Student: The target is serine O-acetyltransferase from Bacillota, with this sequence: MVIGDYVNIGNNCKLYHGVTLGQNRGKFPKLGNNIIIYSGAKVIGDVNIGDNSVIGANSVVTNDMPSDSIIVGSPAKVVGKRTNIDEFY

The starting minibinder is: SNEALDYGKAIYNSDVDIEPAKEVIIALGDLAKESKDPGLKKEYVNLAAHLAIKYAKKVKTAKQRDDIISTLEEVKEFGDAALVEKAIKAVRNN

The predicted pose of the binder on its target:
Amino acid sequence: MVIGDYVNIGNNCKLYHGVTLGQNRGKFPKLGNNIIIYSGAKVIGDVNIGDNSVIGANSVVTNDMPSDSIIVGSPAKVVGKRTNIDEFY
Amino acid sequence: SNEALDYGKAIYNSDVDIEPAKEVIIALGDLAKESKDPGLKKEYVNLAAHLAIKYAKKVKTAKQRDDIISTLEEVKEFGDAALVEKAIKAVRNN
Repeated sequence: MVIGDYVNIGNNCKLYHGVTLGQNRGKFPKLGNNIIIYSGAKVIGDVNIGDNSVIGANSVVTNDMPSDSIIVGSPAKVVGKRTNIDEFY
Repeated sequence: SNEALDYGKAIYNSDVDIEPAKEVIIALGDLAKESKDPGLKKEYVNLAAHLAIKYAKKVKTAKQRDDIISTLEEVKEFGDAALVEKAIKAVRNN
């Protein structure tokens, strides 16, 4: 896991193995609350990630991402919305 | 914490496009075949079945349908039989 010096991370975030939160041109990511980032994902540069969003494994995020979203791919895109963070079945 | 189960649960508690949901179902099926732990096999298969039921209405193509059904058929012995059969019916009948 690599986290740059000036990255801002909200409450109750979960980061899996191999996640990178890195700078680009002196700008750093800002993560909201209740974000889950799965293994090997990279969040790079001056991007804001909204609350309650999920970033899928090995995704590369270089743009702002909304709240309550499922975000996957390289380059990453919004592929859905979270409807209930803690509900299972 | 099992990352694959956590991700599958996150997708279950979401409204995503069918292709991401299908990818998770297939990955859970593959993990069930590879696992040496019968309890973990059951967790993978049951979660895949629940995902298939929830996302059945989003299946639009024969390939999507066939991919999901063949995955569930291959691993149904590892899960709750009634649940897996319900999932196969839901996807087939959509």

Tutor: Every structure and every change in binding we discuss is a prediction, not a measurement.

Student: What does the binder replacement p.Glu3Leu do to affinity for the target?

Tutor: It sharply reduces predicted affinity. Glu3, in the binder's first helix, lies against target Tyr16 and Tyr38 and hydrogen bonds to both the backbone and side chain of target Ser39. With leucine, no reliable bound arrangement emerges, probably because its side chain cannot make those bonds.

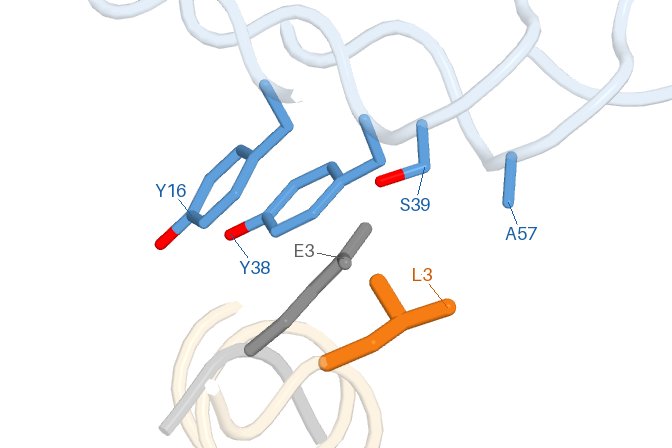
p.Glu3Leu overlaid on the earlier pose, with the old side chain gray, the new one orange, and target Tyr16, Tyr38 and Ser39 blue. The close-ups each come from a single predicted structure, whose polar contacts are dashed; the text counts only contacts that most of the models share.

Student: Is the p.Ile11Asp version a better binder than the parent sequence?

Tutor: No, it is predicted to be much poorer. Binder Ile11, in the first helix, only grazes target Ile70, yet the aspartate design cannot be placed with confidence. A charge beside that hydrophobic side chain may be costly.

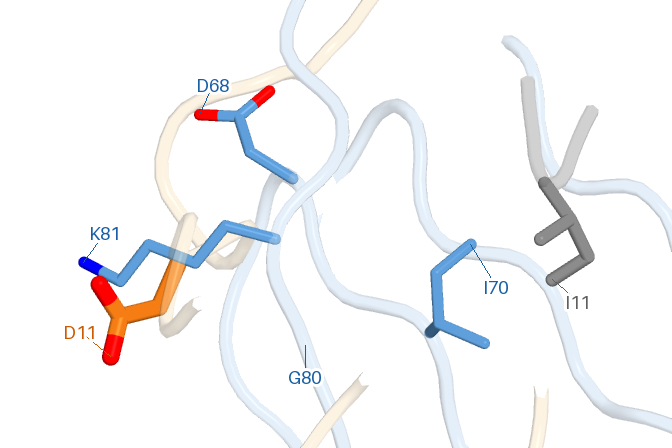
p.Ile11Asp overlaid on the earlier pose, with target Asp68, Ile70 and Lys81.

Student: Is the p.Leu47Trp design predicted to be the better binder here?

Tutor: No, far worse. Leu47, in the binder's third helix, rests against target Tyr89 and hydrogen bonds to it through its own backbone. Tryptophan leaves the binding mode uncertain, perhaps because its large ring does not fit there.

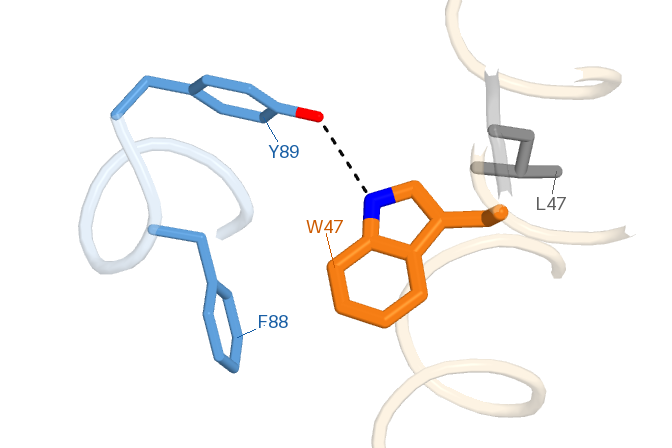
p.Leu47Trp with target Phe88 and Tyr89.

Student: Compared with the parent sequence, does p.Tyr7Phe with p.Ala27Ser improve binding?

Tutor: Yes, modelled binding improves, and both replacements enter the parent sequence. Binder Tyr7, in the first helix, contacts target Tyr38 and Gly56; phenylalanine keeps both and adds target Val54. Losing the hydroxyl plausibly suits this nonpolar patch. Binder position 27, in the second helix, makes no lasting target contact before or after, but neither replacement can be credited alone.

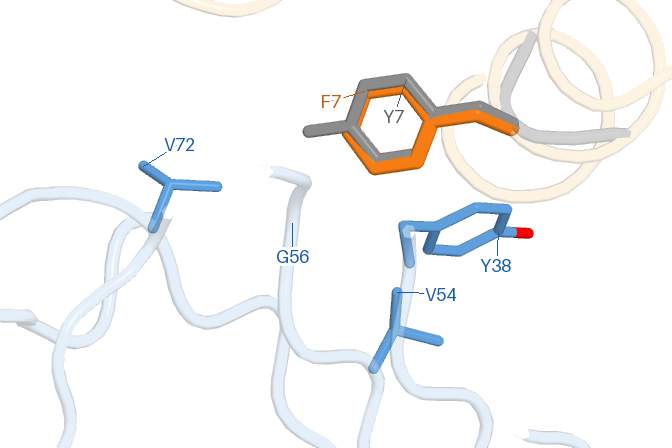
p.Tyr7Phe with target Tyr38, Val54, Gly56 and Val72.

Student: What does p.Tyr12Leu do to affinity?

Tutor: It greatly lowers the expected affinity. Tyr12, in the binder's first helix, sits against target Phe88 and Tyr89, whereas the leucine design has no dependable placement. Those rings seem to need a broader partner than leucine provides.

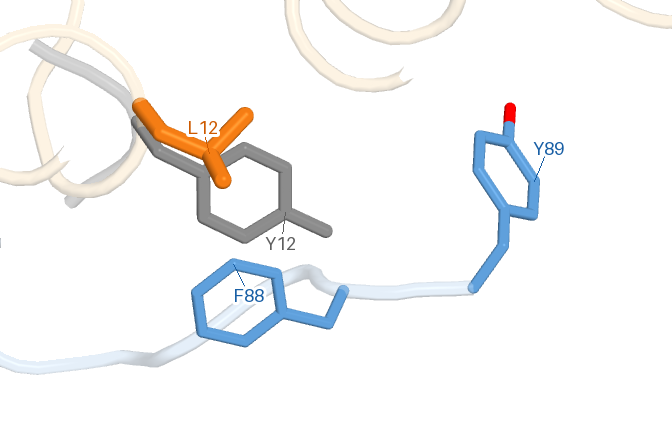
p.Tyr12Leu with target Phe88 and Tyr89.

Student: Does p.Leu47Ile make a better binder than the parent sequence?

Tutor: No, a poorer one by prediction. Binder Leu47 touches target Tyr89, while isoleucine holds no steady target contact. The packing that binder Ile11 now makes against target Ile70 disappears too. Leucine and isoleucine are the same size, so the position of the branch probably matters.

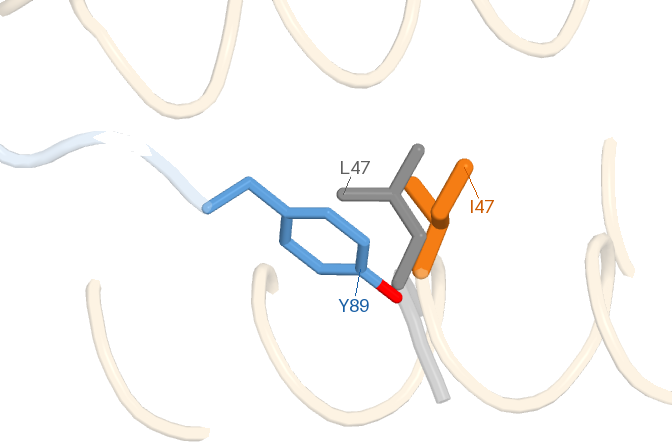
p.Leu47Ile with target Tyr89.

Student: Is the design with p.Glu3Phe and p.Ile11Phe predicted to bind better?

Tutor: No, much worse, with no trustworthy bound structure. In the parent sequence, Glu3 hydrogen bonds to target Ser39 and Ile11 leans on target Ile70. Phenylalanine cannot supply those bonds at position 3 and may crowd position 11, though the effects cannot be separated.

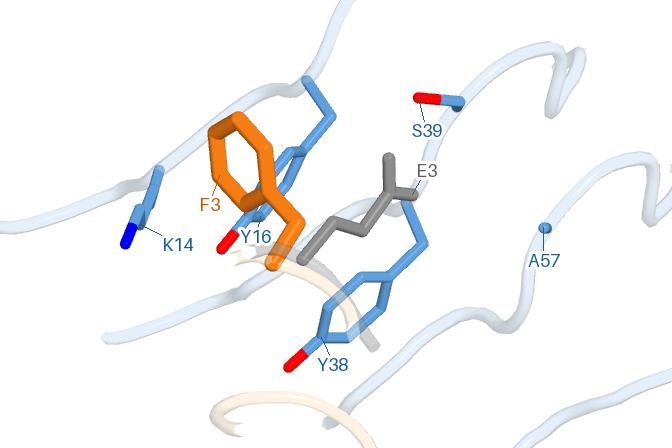
p.Glu3Phe overlaid on the earlier pose, with target Tyr16, Tyr38 and Ser39.

Student: Does p.Asp17Glu improve binding over the parent sequence?

Tutor: Yes, computed binding improves, so this design becomes the parent sequence. Asp17, in the binder's strand, pairs backbone to backbone with target Val79. Glutamate keeps that hydrogen bond and also packs against the valine. Its extra methylene likely adds nonpolar contact without changing the charge.

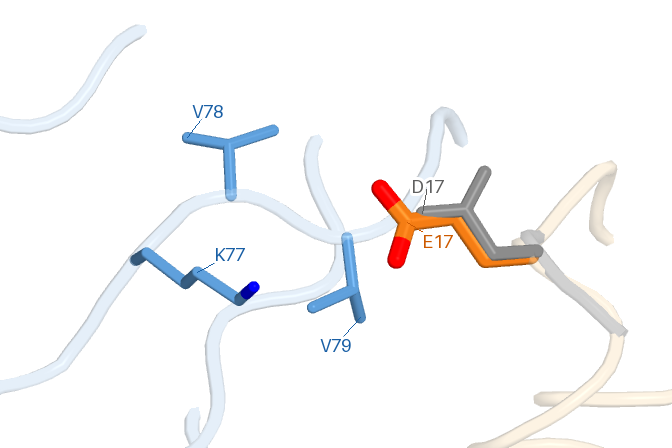
p.Asp17Glu with target Lys77, Val78 and Val79.

Student: What do p.Val16Leu and p.Glu17Val together do to affinity?

Tutor: They reduce predicted affinity substantially. In the binder's strand, Leu16 keeps valine's contacts with target Ile70 and Gly80 and adds Val79. Binder Val17 retains the backbone bond to target Val79 but loses glutamate's packing there. That loss may contribute, but these modest shifts do not readily explain so large a drop.

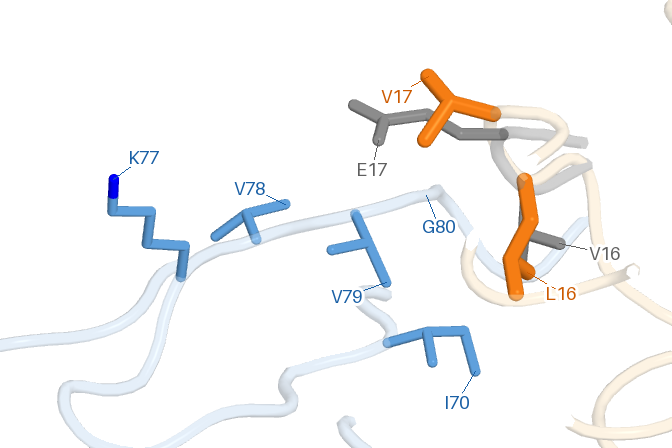
p.Val16Leu and p.Glu17Val with target Ile70, Val79 and Gly80.

Student: Is the p.Glu3Lys version a better binder than the parent sequence?

Tutor: No, it is expected to be far poorer, and its position on the target is unresolved. Lysine cannot accept the hydrogen bonds that binder Glu3 receives from target Ser39. As with leucine and phenylalanine, the missing carboxylate is a likely problem, here with the charge reversed as well.

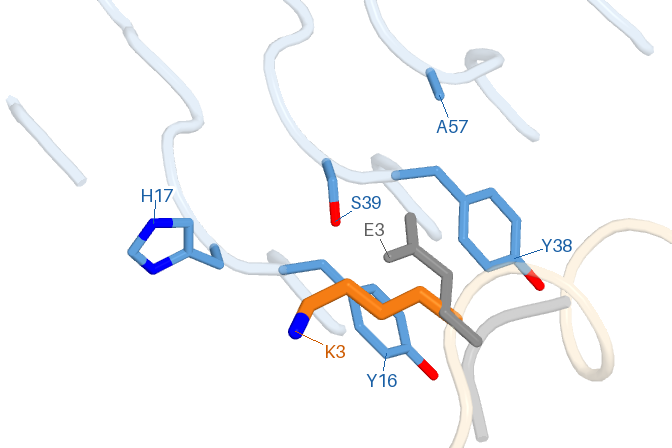
p.Glu3Lys with target Tyr16, His17, Tyr38 and Ser39.

Student: Is p.Asp6Val with p.Ala10Trp predicted to give the better binder?

Tutor: No, a far worse one, without a convincing complex. In the binder's first helix, Asp6 forms a salt bridge with target Lys14, hydrogen bonds to target Tyr16 and Tyr38, and packs against the latter. Binder Ala10 only brushes that same Tyr38. Valine cannot make the polar links and tryptophan may be too bulky; either or both could be responsible.

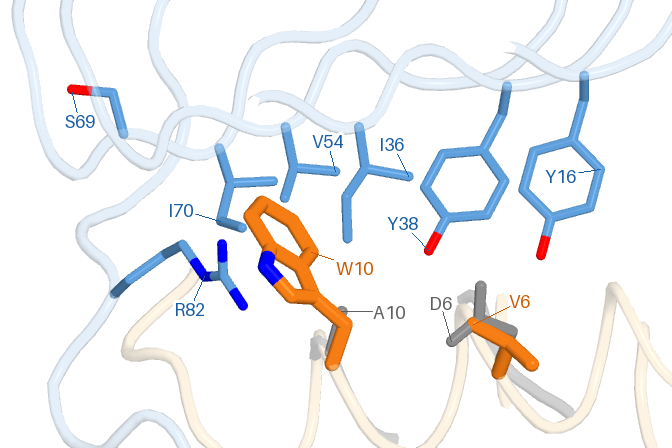
p.Asp6Val and p.Ala10Trp overlaid on the earlier pose, with target Tyr16, Ile36, Tyr38 and Val54.

Student: Relative to the parent sequence, does p.Ser14Asn improve binding?

Tutor: No, modelled binding declines steeply. Ser14, in the binder's strand, tucks against target Ile70, and the asparagine design finds no reliable fit. The space may be too tight for the larger amide.

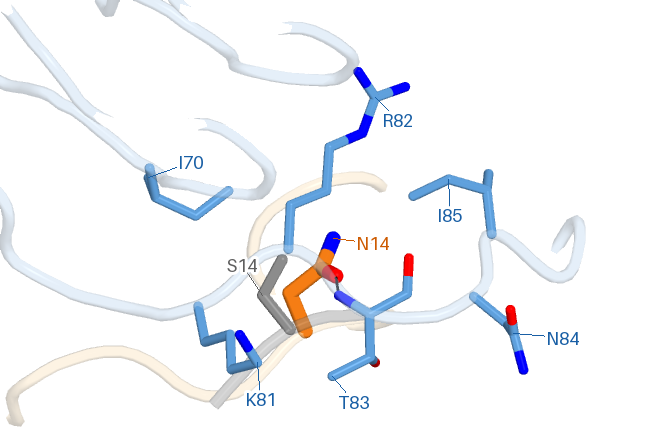
p.Ser14Asn with target Ile70, Lys81, Arg82 and Thr83.

Student: How do p.Asn13Val and p.Leu47Tyr together affect affinity?

Tutor: Predicted affinity falls a long way, and the bound arrangement becomes uncertain. The backbone of binder Asn13, at the end of the first helix, hydrogen bonds to target Thr83 and Asn84, while binder Leu47 touches target Phe88 in the current parent sequence. Branched valine might distort that backbone, or tyrosine might crowd position 47, but this design cannot tell us which.

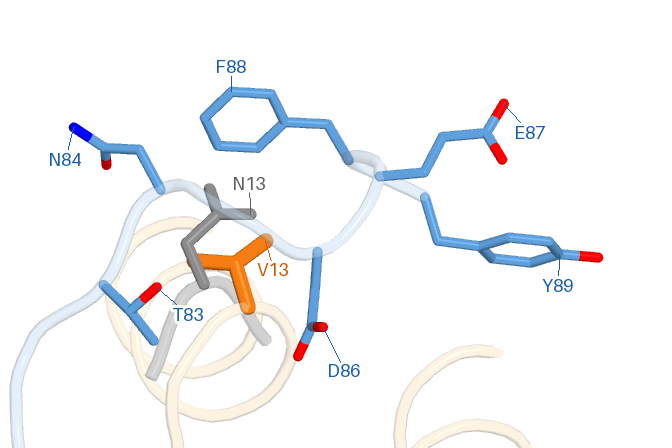
p.Asn13Val with target Thr83, Asn84, Phe88 and Tyr89.

Student: Does p.Val16Pro make a better binder than the parent sequence?

Tutor: No, the prediction is a much poorer binder. Binder Val16 lies against target Ile70 and Gly80, between binder residues that pair with the target's backbone. With proline there is no credible placement, possibly because its ring bends the strand out of pairing geometry.

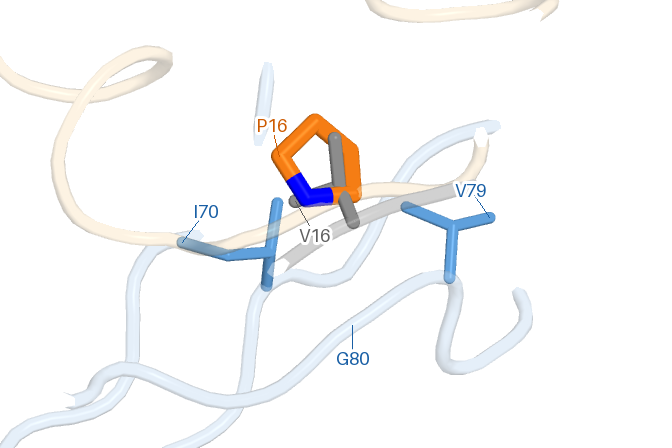
p.Val16Pro overlaid on the earlier pose, with target Ile70, Val79 and Gly80.

Student: Is the p.Lys9Arg design predicted to be the better binder?

Tutor: No, it is predicted to be comparable, so lysine stays. In the binder's first helix, Lys9 contacts target Phe88, whereas arginine contacts target Tyr89. A salt bridge also appears between binder Lys54 and target Asp86, without evident benefit. Either long, positive side chain seems to serve.

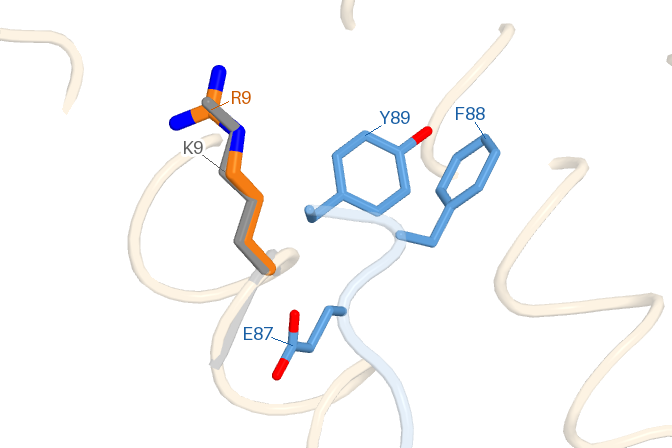
p.Lys9Arg with target Glu87, Phe88 and Tyr89.

Student: Compared with the parent sequence, does p.Ala10Val improve binding?

Tutor: Yes, predicted binding improves, and the replacement is kept. Where binder Ala10 hardly reaches target Tyr38, valine settles against target Val54, which binder Phe7 also contacts. Binder Asp6 stops packing against target Tyr38, but fuller coverage of the hydrophobic patch apparently outweighs that loss.

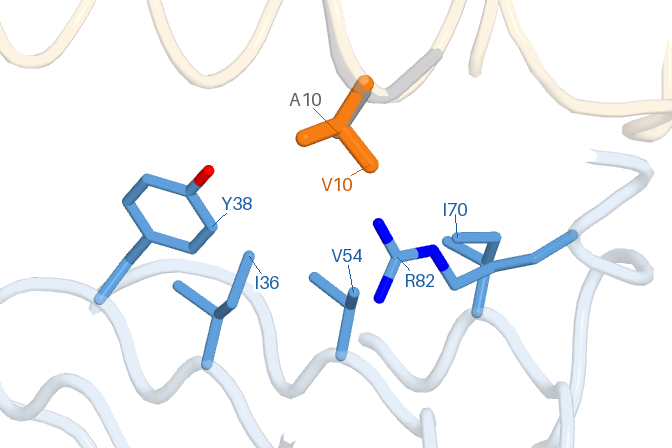
p.Ala10Val with target Ile36, Tyr38, Val54 and Ile70.

Student: Which design is best overall?

Tutor: The one carrying p.Tyr7Phe, p.Ala10Val, p.Asp17Glu and p.Ala27Ser. It is predicted to bind far better than the starting minibinder, with a confidently modelled interface. Its sequence is: SNEALDFGKVIYNSDVEIEPAKEVIISLGDLAKESKDPGLKKEYVNLAAHLAIKYAKKVKTAKQRDDIISTLEEVKEFGDAALVEKAIKAVRNN

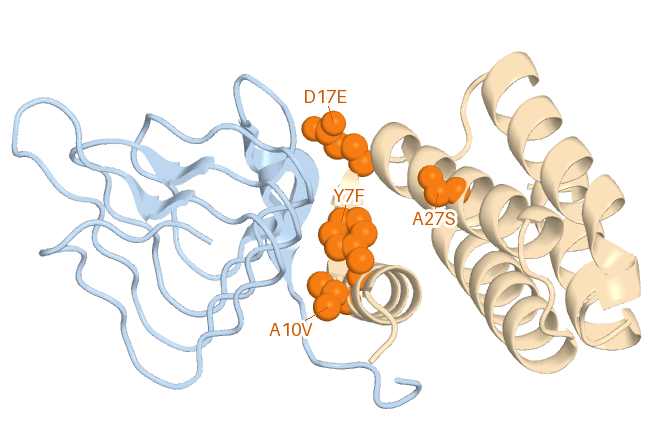
The whole final complex, with the target pale blue, the binder pale orange, and side chains that differ from the start as orange spheres.

Student: What does this target want from a binder?

Tutor: The predictions favor acidic residues early in the binder's first helix: Glu3 to hydrogen bond with target Ser39, and Asp6 to meet target Lys14 and Tyr16. Further along, they favor nonpolar Phe7 and Val10 against target Val54. The evidence for binder Asp6 and Phe7 is less direct, since each changes only alongside another position.

They also favor binder Asn13, Asp15 and Glu17 pairing their backbones with the target between Val79 and Asn84. Along that stretch, the binder's small Ser14 and compact Val16 suit target Ile70, and its longer Glu17 reaches target Val79. At target Phe88 and Tyr89, the preferred binder partners are aromatic Tyr12 and aliphatic Leu47, with lysine or arginine at position 9.

On the binder, the predictions argue against losing the carboxylate at position 3, putting aspartate at 11, trading the ring at 12 for leucine, enlarging 14, placing proline at 16, or using a bulkier or differently branched side chain at 47. They favor small adjustments that add nonpolar contact while preserving the polar anchors and backbone pairing.